Q: What is the starting design, and how does it sit on its target?

A: It is a nanobody against a T20D4.11-like domain-containing protein from Caenorhabditis briggsae, possibly just one domain of that protein. All structures and outcomes here are computed, so each verdict reflects a predicted interface and no laboratory measurement.

Target sequence: MRKINTTCTDFLKCATKFKCGRTRKDVEEINKAVTLCDFHAFHLSPGWLDCVEKLDTTCVREWDPFPDLEGTEEENTVKQKEACRNFFGKDNCMEKEMLDMCSLDLWEDIRKHYLATNKVIKACDFD

Starting nanobody: QVQLQESGGGLVQAGGSLRLSCAASGRTASLKLMGWFRQAPGKEREFVAAVRLYDGRTYNADSVKGRFTISRDNAKNTVSLQMNSLKPEDTAVYYCAASAVTRLLLALYDYWGQGTQVTVSS

Structure prediction before any mutation:
Amino acid sequence: MRKINTTCTDFLKCATKFKCGRTRKDVEEINKAVTLCDFHAFHLSPGWLDCVEKLDTTCVREWDPFPDLEGTEEENTVKQKEACRNFFGKDNCMEKEMLDMCSLDLWEDIRKHYLATNKVIKACDFD
Amino acid sequence: QVQLQESGGGLVQAGGSLRLSCAASGRTASLKLMGWFRQAPGKEREFVAAVRLYDGRTYNADSVKGRFTISRDNAKNTVSLQMNSLKPEDTAVYYCAASAVTRLLLALYDYWGQGTQVTVSS
Repeated sequence: MRKINTTCTDFLKCATKFKCGRTRKDVEEINKAVTLCDFHAFHLSPGWLDCVEKLDTTCVREWDPFPDLEGTEEENTVKQKEACRNFFGKDNCMEKEMLDMCSLDLWEDIRKHYLATNKVIKACDFD
Repeated sequence: QVQLQESGGGLVQAGGSLRLSCAASGRTASLKLMGWFRQAPGKEREFVAAVRLYDGRTYNADSVKGRFTISRDNAKNTVSLQMNSLKPEDTAVYYCAASAVTRLLLALYDYWGQGTQVTVSS
């Protein structure tokens, strides 16, 4: 997937215009890009930035649900399995910390963004 | 917000070395990846190197592998780029960048420094 432009904000402002008159497949690809841009925009939001400063540093820094897969196929499979097992941190620490230090609403927001992004890139199968 | 401040650029002869530094300040707890990009005149900005902040894993572009080493100091929120065996084609403005996502294909580098010039003379 190509790196999104230097400002996702500019893409999001125009996304609705790109959907008009488009095929279902084109709209689906635009929606995937919107999902990824919303994911990154959430991490710039004041609510998230205020919350993350309160969380345990180890939990936040080690939270890696979408790891880099630059190894062998076998290494990447193991890495992805572990990331999916700890999708919201080791021992579910991101949920625990955010509910304790921040809010239910913010936890539900980040959970939604990460699950939606997971569906777009097909990283984890949570069936 | 996060602010990134580069230092260490300059003029050096081919075969020489330089060390760039980038200090992050502000709300740095969200950062997971920091790195360097460069842009030569008339060319697109290109990836040089990155380091994952939680475990120090490094990533290097092929063009600099073996010559450049990126490192981090989490206590100071600083990353450094040691550039050895410099060549004239390494001449560029070098930019520090940071991301809240560790996966390079998903990394949107939302925080950028102003850049520092590196000039390698023949």

Numbering runs sequentially along each chain, with no antibody scheme. The binder's CDR1 lies against target Leu49, Asp50, Val52 and Glu53. CDR2 faces the acidic target residues Asp64, Asp68 and Glu70. CDR3 reaches from that loop to the target helix carrying Phe39, His40, His43 and Leu44. Every swap is made in the binder, on the best design so far, called the parent.

Q: What happens with p.Ser30Lys, p.Leu31Ile and p.Leu108Met together?

A: In the parent, Ser30 rests on target Val52, Leu31 grazes target Arg61, and Leu108 lies against target Ile4, Cys8 and His40. The design scores far below the parent. It has no reliable placement on the target, and the loss cannot be assigned to one swap.

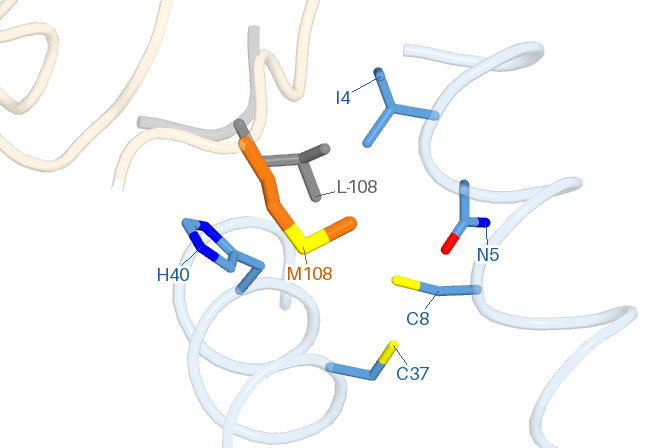
The p.Leu108Met swap near target Ile4, Cys8 and His40, with the old side chain gray, the new one orange and target residues blue. Throughout, dashed lines are the polar contacts of just the one model drawn; some don't hold up in repeat predictions, and the text doesn't count them.

Q: What about p.Leu105Arg, in CDR3?

A: Leu105 has no lasting contact with the target. Predicted binding is essentially unchanged, so the parent stays. Arg105 finds no steady partner either. Elsewhere, contacts gained, including a salt bridge from binder Arg52 to target Asp68, may offset two lost backbone hydrogen bonds.

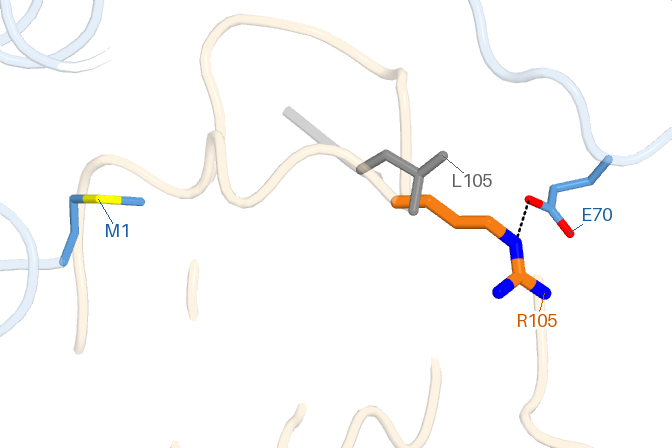
The p.Leu105Arg swap with target Met1 and Glu70.

Q: How does p.Ala100Leu fare?

A: Ala100, in CDR3, sits against target His43. Predicted binding is much weaker with leucine. The binder no longer docks convincingly, perhaps because a side chain larger than a methyl group is hard to accommodate beside that histidine.

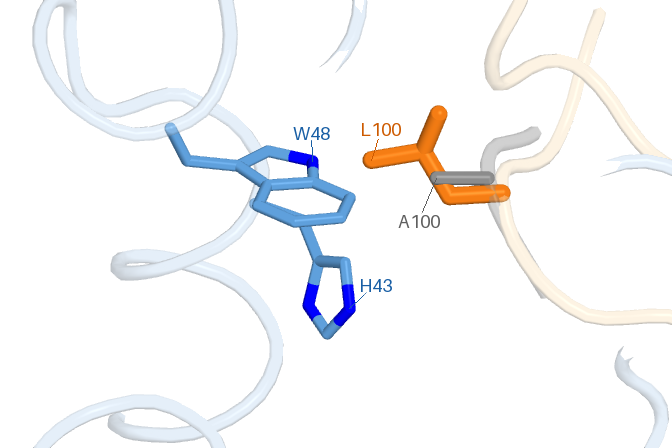
The p.Ala100Leu swap beside target His43 and Trp48.

Q: And p.Ser30Thr, in CDR1?

A: Ser30 touches target Val52. This design falls far below the parent, with no dependable binding position. Threonine keeps the hydroxyl and adds only a methyl branch, which suggests there is little spare room here.

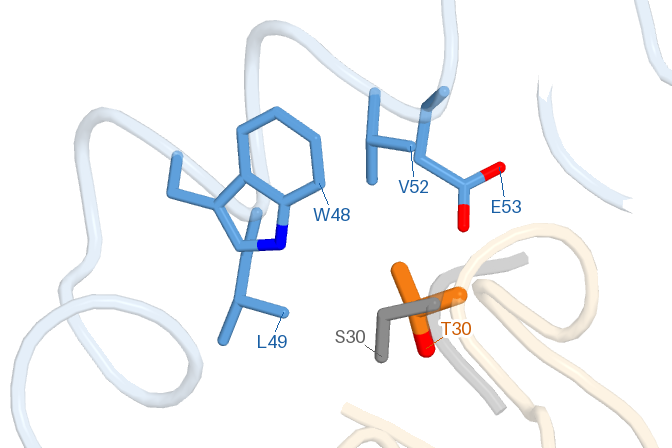
The p.Ser30Thr swap among target Trp48, Leu49, Val52 and Glu53.

Q: What does p.Arg52Gly do?

A: Arg52, in CDR2, forms a salt bridge with target Asp64. Predicted binding becomes much stronger, and this design is the new parent. Glycine makes no steady contact itself. However, binder Ser30 gains packing on target Trp48, and binder Thr102 and Arg103 gain hydrogen bonds to the target backbone at Asp68 and Phe66, respectively. Binder Tyr54 and Leu104 each lose a contact. Removing the long side chain may let CDR3 settle better along the target loop in this design.

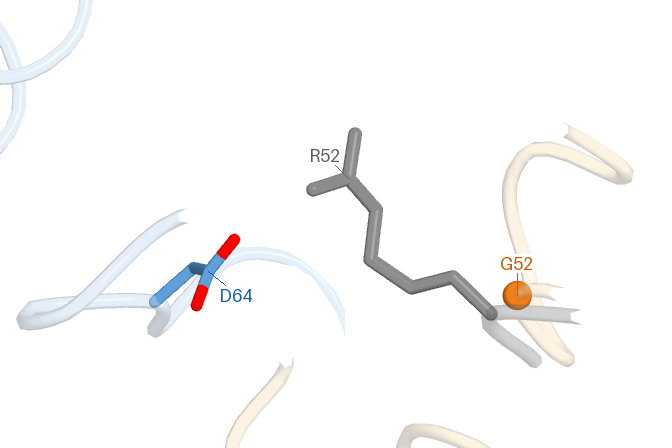
The p.Arg52Gly swap opposite target Asp64.

Q: With Gly52 in place, what comes of p.Arg27Tyr, p.Tyr59Leu and p.Leu106Ile?

A: Arg27 pairs with target Asp50 and packs against target Leu49 and Glu53. Tyr59 hydrogen-bonds to target Asp68 and leans on target Glu70, while Leu106 touches target Phe66 and Ile121. The combination scores far below the parent, and its placement is uncertain. Giving up a positive charge and a hydroxyl beside acidic residues could be costly, but no swap is isolated.

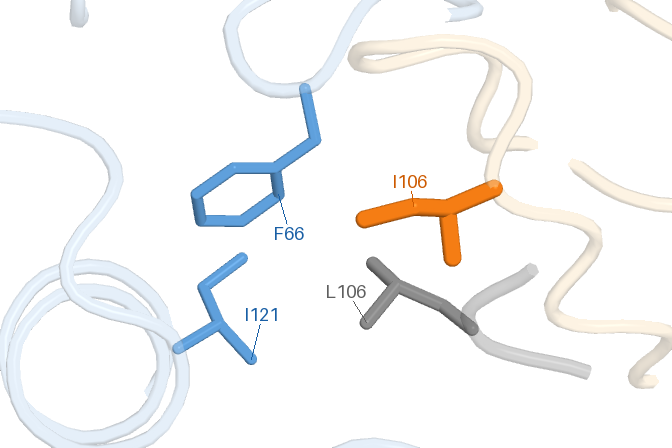
The p.Leu106Ile swap, overlaid on the parent's pose, with target Phe66 and Ile121.

Q: How about p.Ser30Thr with p.Val101Leu and p.Arg103His?

A: Ser30 now contacts target Trp48 and Val52, and Val101 brushes target Phe39, Phe66 and Tyr114. Arg103 lies along target Phe66, Pro67 and Leu69, hydrogen-bonding to that loop's backbone and to target Gln80. Predicted binding is far weaker, and no trustworthy pose emerges. Histidine lacks arginine's reach, but Thr30 alone causes a large loss in the starting design, so it could account for this one.

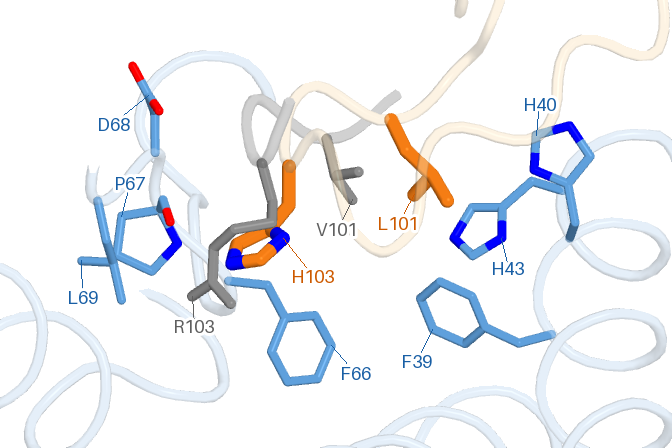
The p.Arg103His and p.Val101Leu swaps near target Phe39, Phe66, Pro67 and Leu69.

Q: What does p.Leu105Arg do on the Gly52 parent?

A: Leu105 still has no steady partner. This time the design scores far below the parent. Arg105 hydrogen-bonds to the backbone of target Pro67, but the binder shifts. Its Ala29, Thr102 and Arg103 lose contacts with target Glu53, Asp68 and Pro67, respectively. The new bond seems to come at the expense of the wider fit, so this swap's effect depends on the rest of the binder.

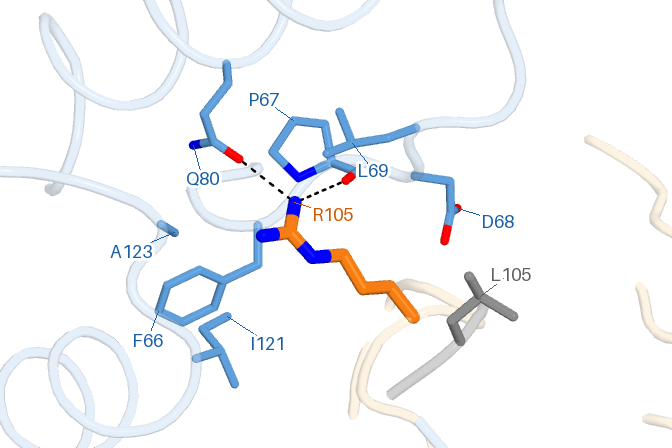
The p.Leu105Arg swap by target Phe66, Pro67, Asp68 and Leu69.

Q: And p.Ala100Leu on this same parent?

A: Ala100 again rests on target His43. The swap makes predicted binding much weaker. Leucine keeps that contact, but binder Thr28 and Ala29 lose their backbone hydrogen bonds to target Glu53, and Ala29 leaves target Val52. The added bulk may pry CDR1 away, which fits the crowding inferred earlier.

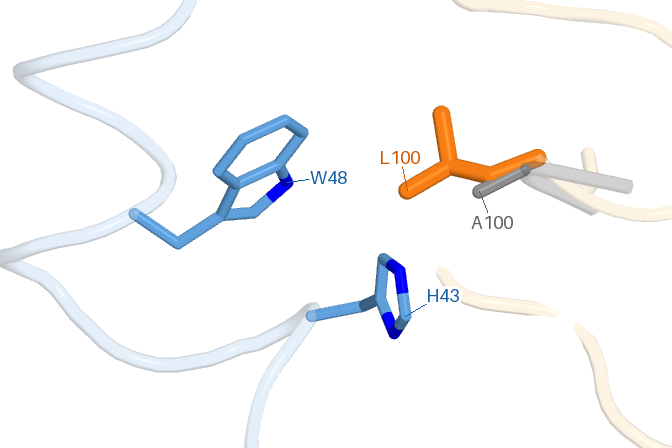
The p.Ala100Leu swap with target His43 and Trp48.

Q: What is the effect of p.Leu106Val?

A: Leu106, in CDR3, spans target Phe66 and Ile121. The design scores below the parent. Valine keeps only Ile121, probably being too short to reach both. Binder Thr102 also loses its hydrogen bond to target Asp68, and a new salt bridge from binder Glu44 to target Lys3 does not make up the difference.

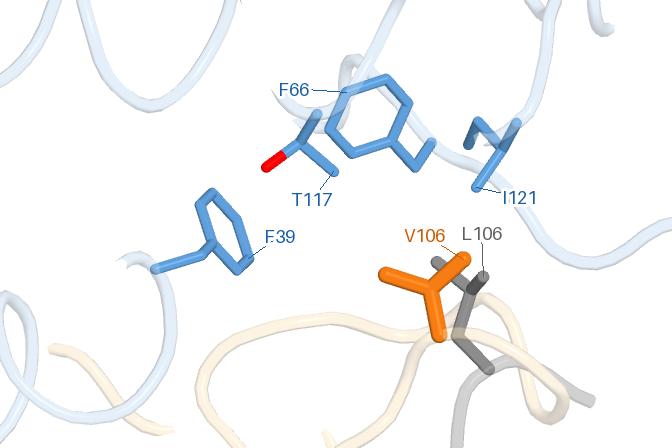
The p.Leu106Val swap near target Phe66 and Ile121.

Q: What about p.Ala29Ser, p.Arg103Ser and p.Ala107Glu?

A: Ala29 packs on target Val52 and Glu53, with a backbone hydrogen bond to the latter. Arg103 holds the target loop around Phe66 and reaches target Gln80, while Ala107 has no steady contact. Predicted binding is much weaker, without a credible docking position. Serine could hardly replace arginine's long side chain, though either other swap may contribute.

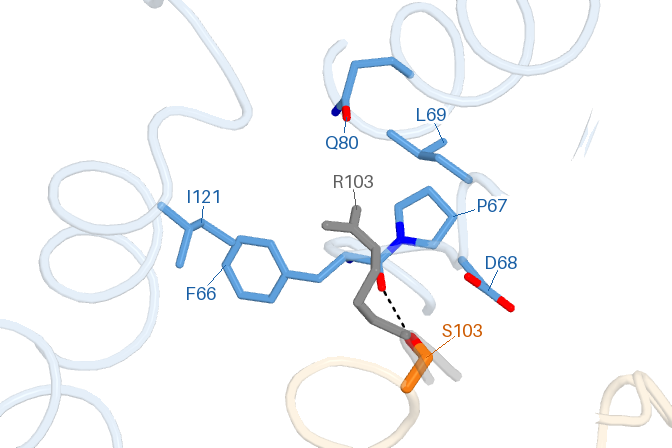
The p.Arg103Ser swap beside target Phe66, Pro67, Leu69 and Gln80.

Q: How do p.Arg27Met, p.Tyr59His and p.Leu104Tyr fare together?

A: Arg27 has its salt bridge to target Asp50, Tyr59 its hydrogen bond to target Asp68, and Leu104 lies on target Glu70. The result scores far below the parent and cannot be placed with confidence. Both designs that replace Arg27 also replace Tyr59, so their roles cannot be separated.

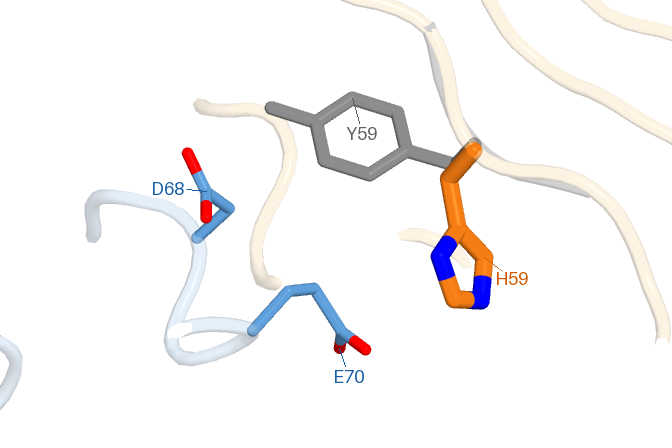
The p.Tyr59His swap, overlaid on the parent's pose, with target Asp68 and Glu70.

Q: And p.Ser30Leu, p.Leu108Met and p.Tyr111Val?

A: Ser30 sits against target Trp48 and Val52, and Leu108 now touches target Phe39. Tyr111 packs on target Leu44 and hydrogen-bonds to the backbone of target His43. Predicted binding is far weaker, and the pose is unresolved. Crowding at binder position 30 and loss of the tyrosine hydroxyl are both plausible causes.

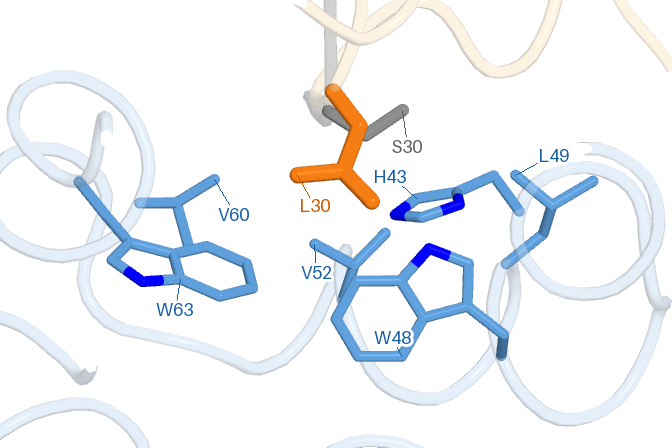
The p.Ser30Leu swap near target Trp48, Leu49 and Val52.

Q: What happens with p.Gly52Arg, p.Ser99Gly and p.Leu105Arg?

A: None of the three old residues touches the target steadily. The design scores above the parent and replaces it. The restored Arg52 pairs with target Asp68, although it lies near the like charge of target Lys79. Arg105 packs on target Ile121, and Gly99 has no steady contact. Binder Thr102 gains a backbone hydrogen bond to target Asp64, while binder Arg103 loses its packing on target Pro67.

The starting design with p.Leu105Arg has the same two arginines and shows no gain, so Gly99 is what sets this sequence apart. Its flexibility may help CDR3 adjust, though it is never tested without the arginines.

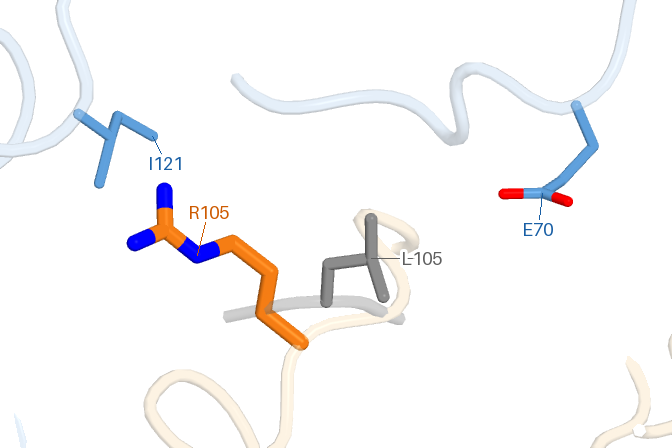
The p.Leu105Arg swap with target Glu70 and Ile121.

Q: From that parent, what do p.Ser30Leu, p.Lys32Val and p.Ala107Tyr do?

A: Ser30 contacts target Trp48 and Val52. Lys32 hydrogen-bonds to the target backbone at Val60 and Trp63 and packs on target Arg61, while Ala107 just reaches target Leu36. Predicted binding is much weaker, with no convincing pose. Valine has no amino group for those hydrogen bonds, and position 30 is again enlarged, but the blame cannot be divided.

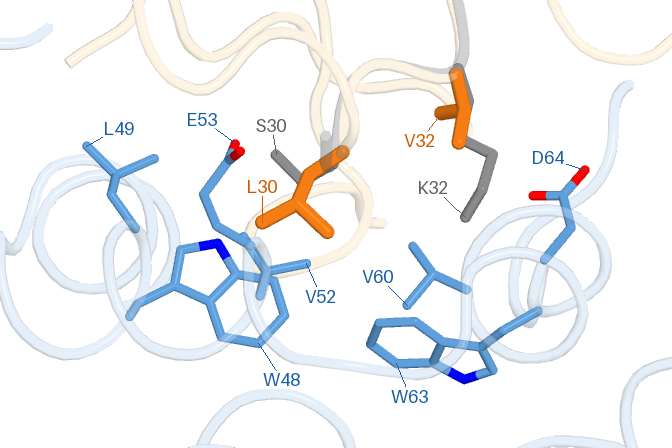
The p.Lys32Val and p.Ser30Leu swaps, overlaid on the parent's pose, with target Trp48, Val52, Val60 and Trp63.

Q: What about p.Asp110Val?

A: Asp110, in CDR3, hydrogen-bonds to target His40 and touches target His43. Predicted binding is stronger, and the swap is kept. Valine packs against target Phe39, His40 and His43, and its backbone hydrogen-bonds to His40. Binder Ala107, Leu108 and Tyr111 gain contacts with target Leu36, Phe66 and Trp48, respectively, while binder Arg27 loses some packing on target Asp50. This ring-lined patch seems to suit a compact nonpolar group better than a charge.

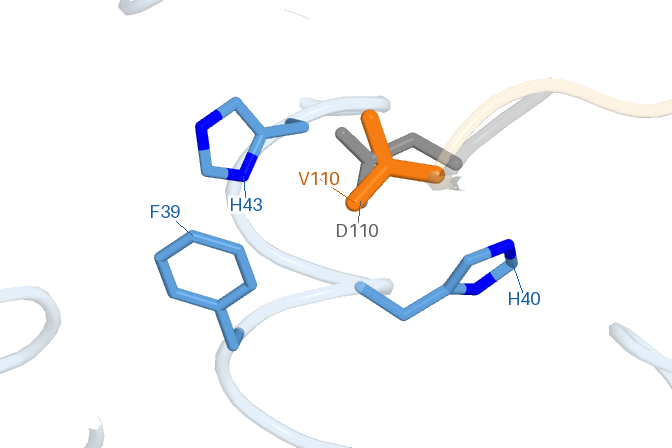
The p.Asp110Val swap against target Phe39, His40 and His43.

Q: Which design is best overall?

A: The one just described, which scores far above the start and has a confidently predicted interface. It carries p.Ser99Gly, p.Leu105Arg and p.Asp110Val, with position 52 back to arginine.

Final nanobody: QVQLQESGGGLVQAGGSLRLSCAASGRTASLKLMGWFRQAPGKEREFVAAVRLYDGRTYNADSVKGRFTISRDNAKNTVSLQMNSLKPEDTAVYYCAAGAVTRLRLALYVYWGQGTQVTVSS

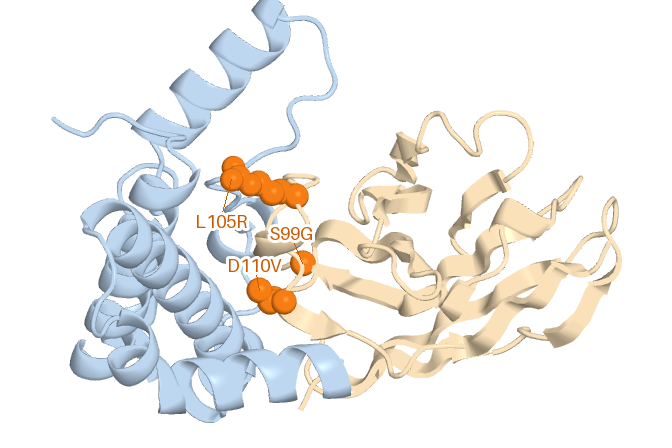
The whole final complex, with the target pale blue, the binder pale orange and side chains that differ from the start as orange spheres.

Q: What does this target want from a binder?

A: The predictions favor a CDR3 that follows the target loop from Asp64 to Glu70, hydrogen-bonding through binder Thr102 and Arg103, and covers the helix around target Phe39 and His43 with Leu108, Val110 and Tyr111. They prefer valine to aspartate at binder position 110 and leucine to valine at 106. Arginines at binder positions 52 and 105 depend on context and do best alongside Gly99.

The modelled interface also uses binder Arg27 against target Asp50, Lys32 against the target backbone, and Tyr59 against target Asp68. Keeping these and Arg103 is prudent, although they are only ever changed in groups. The clearest thing to avoid is added bulk at binder Ser30 or Ala100, since every design that enlarges either has much weaker predicted binding.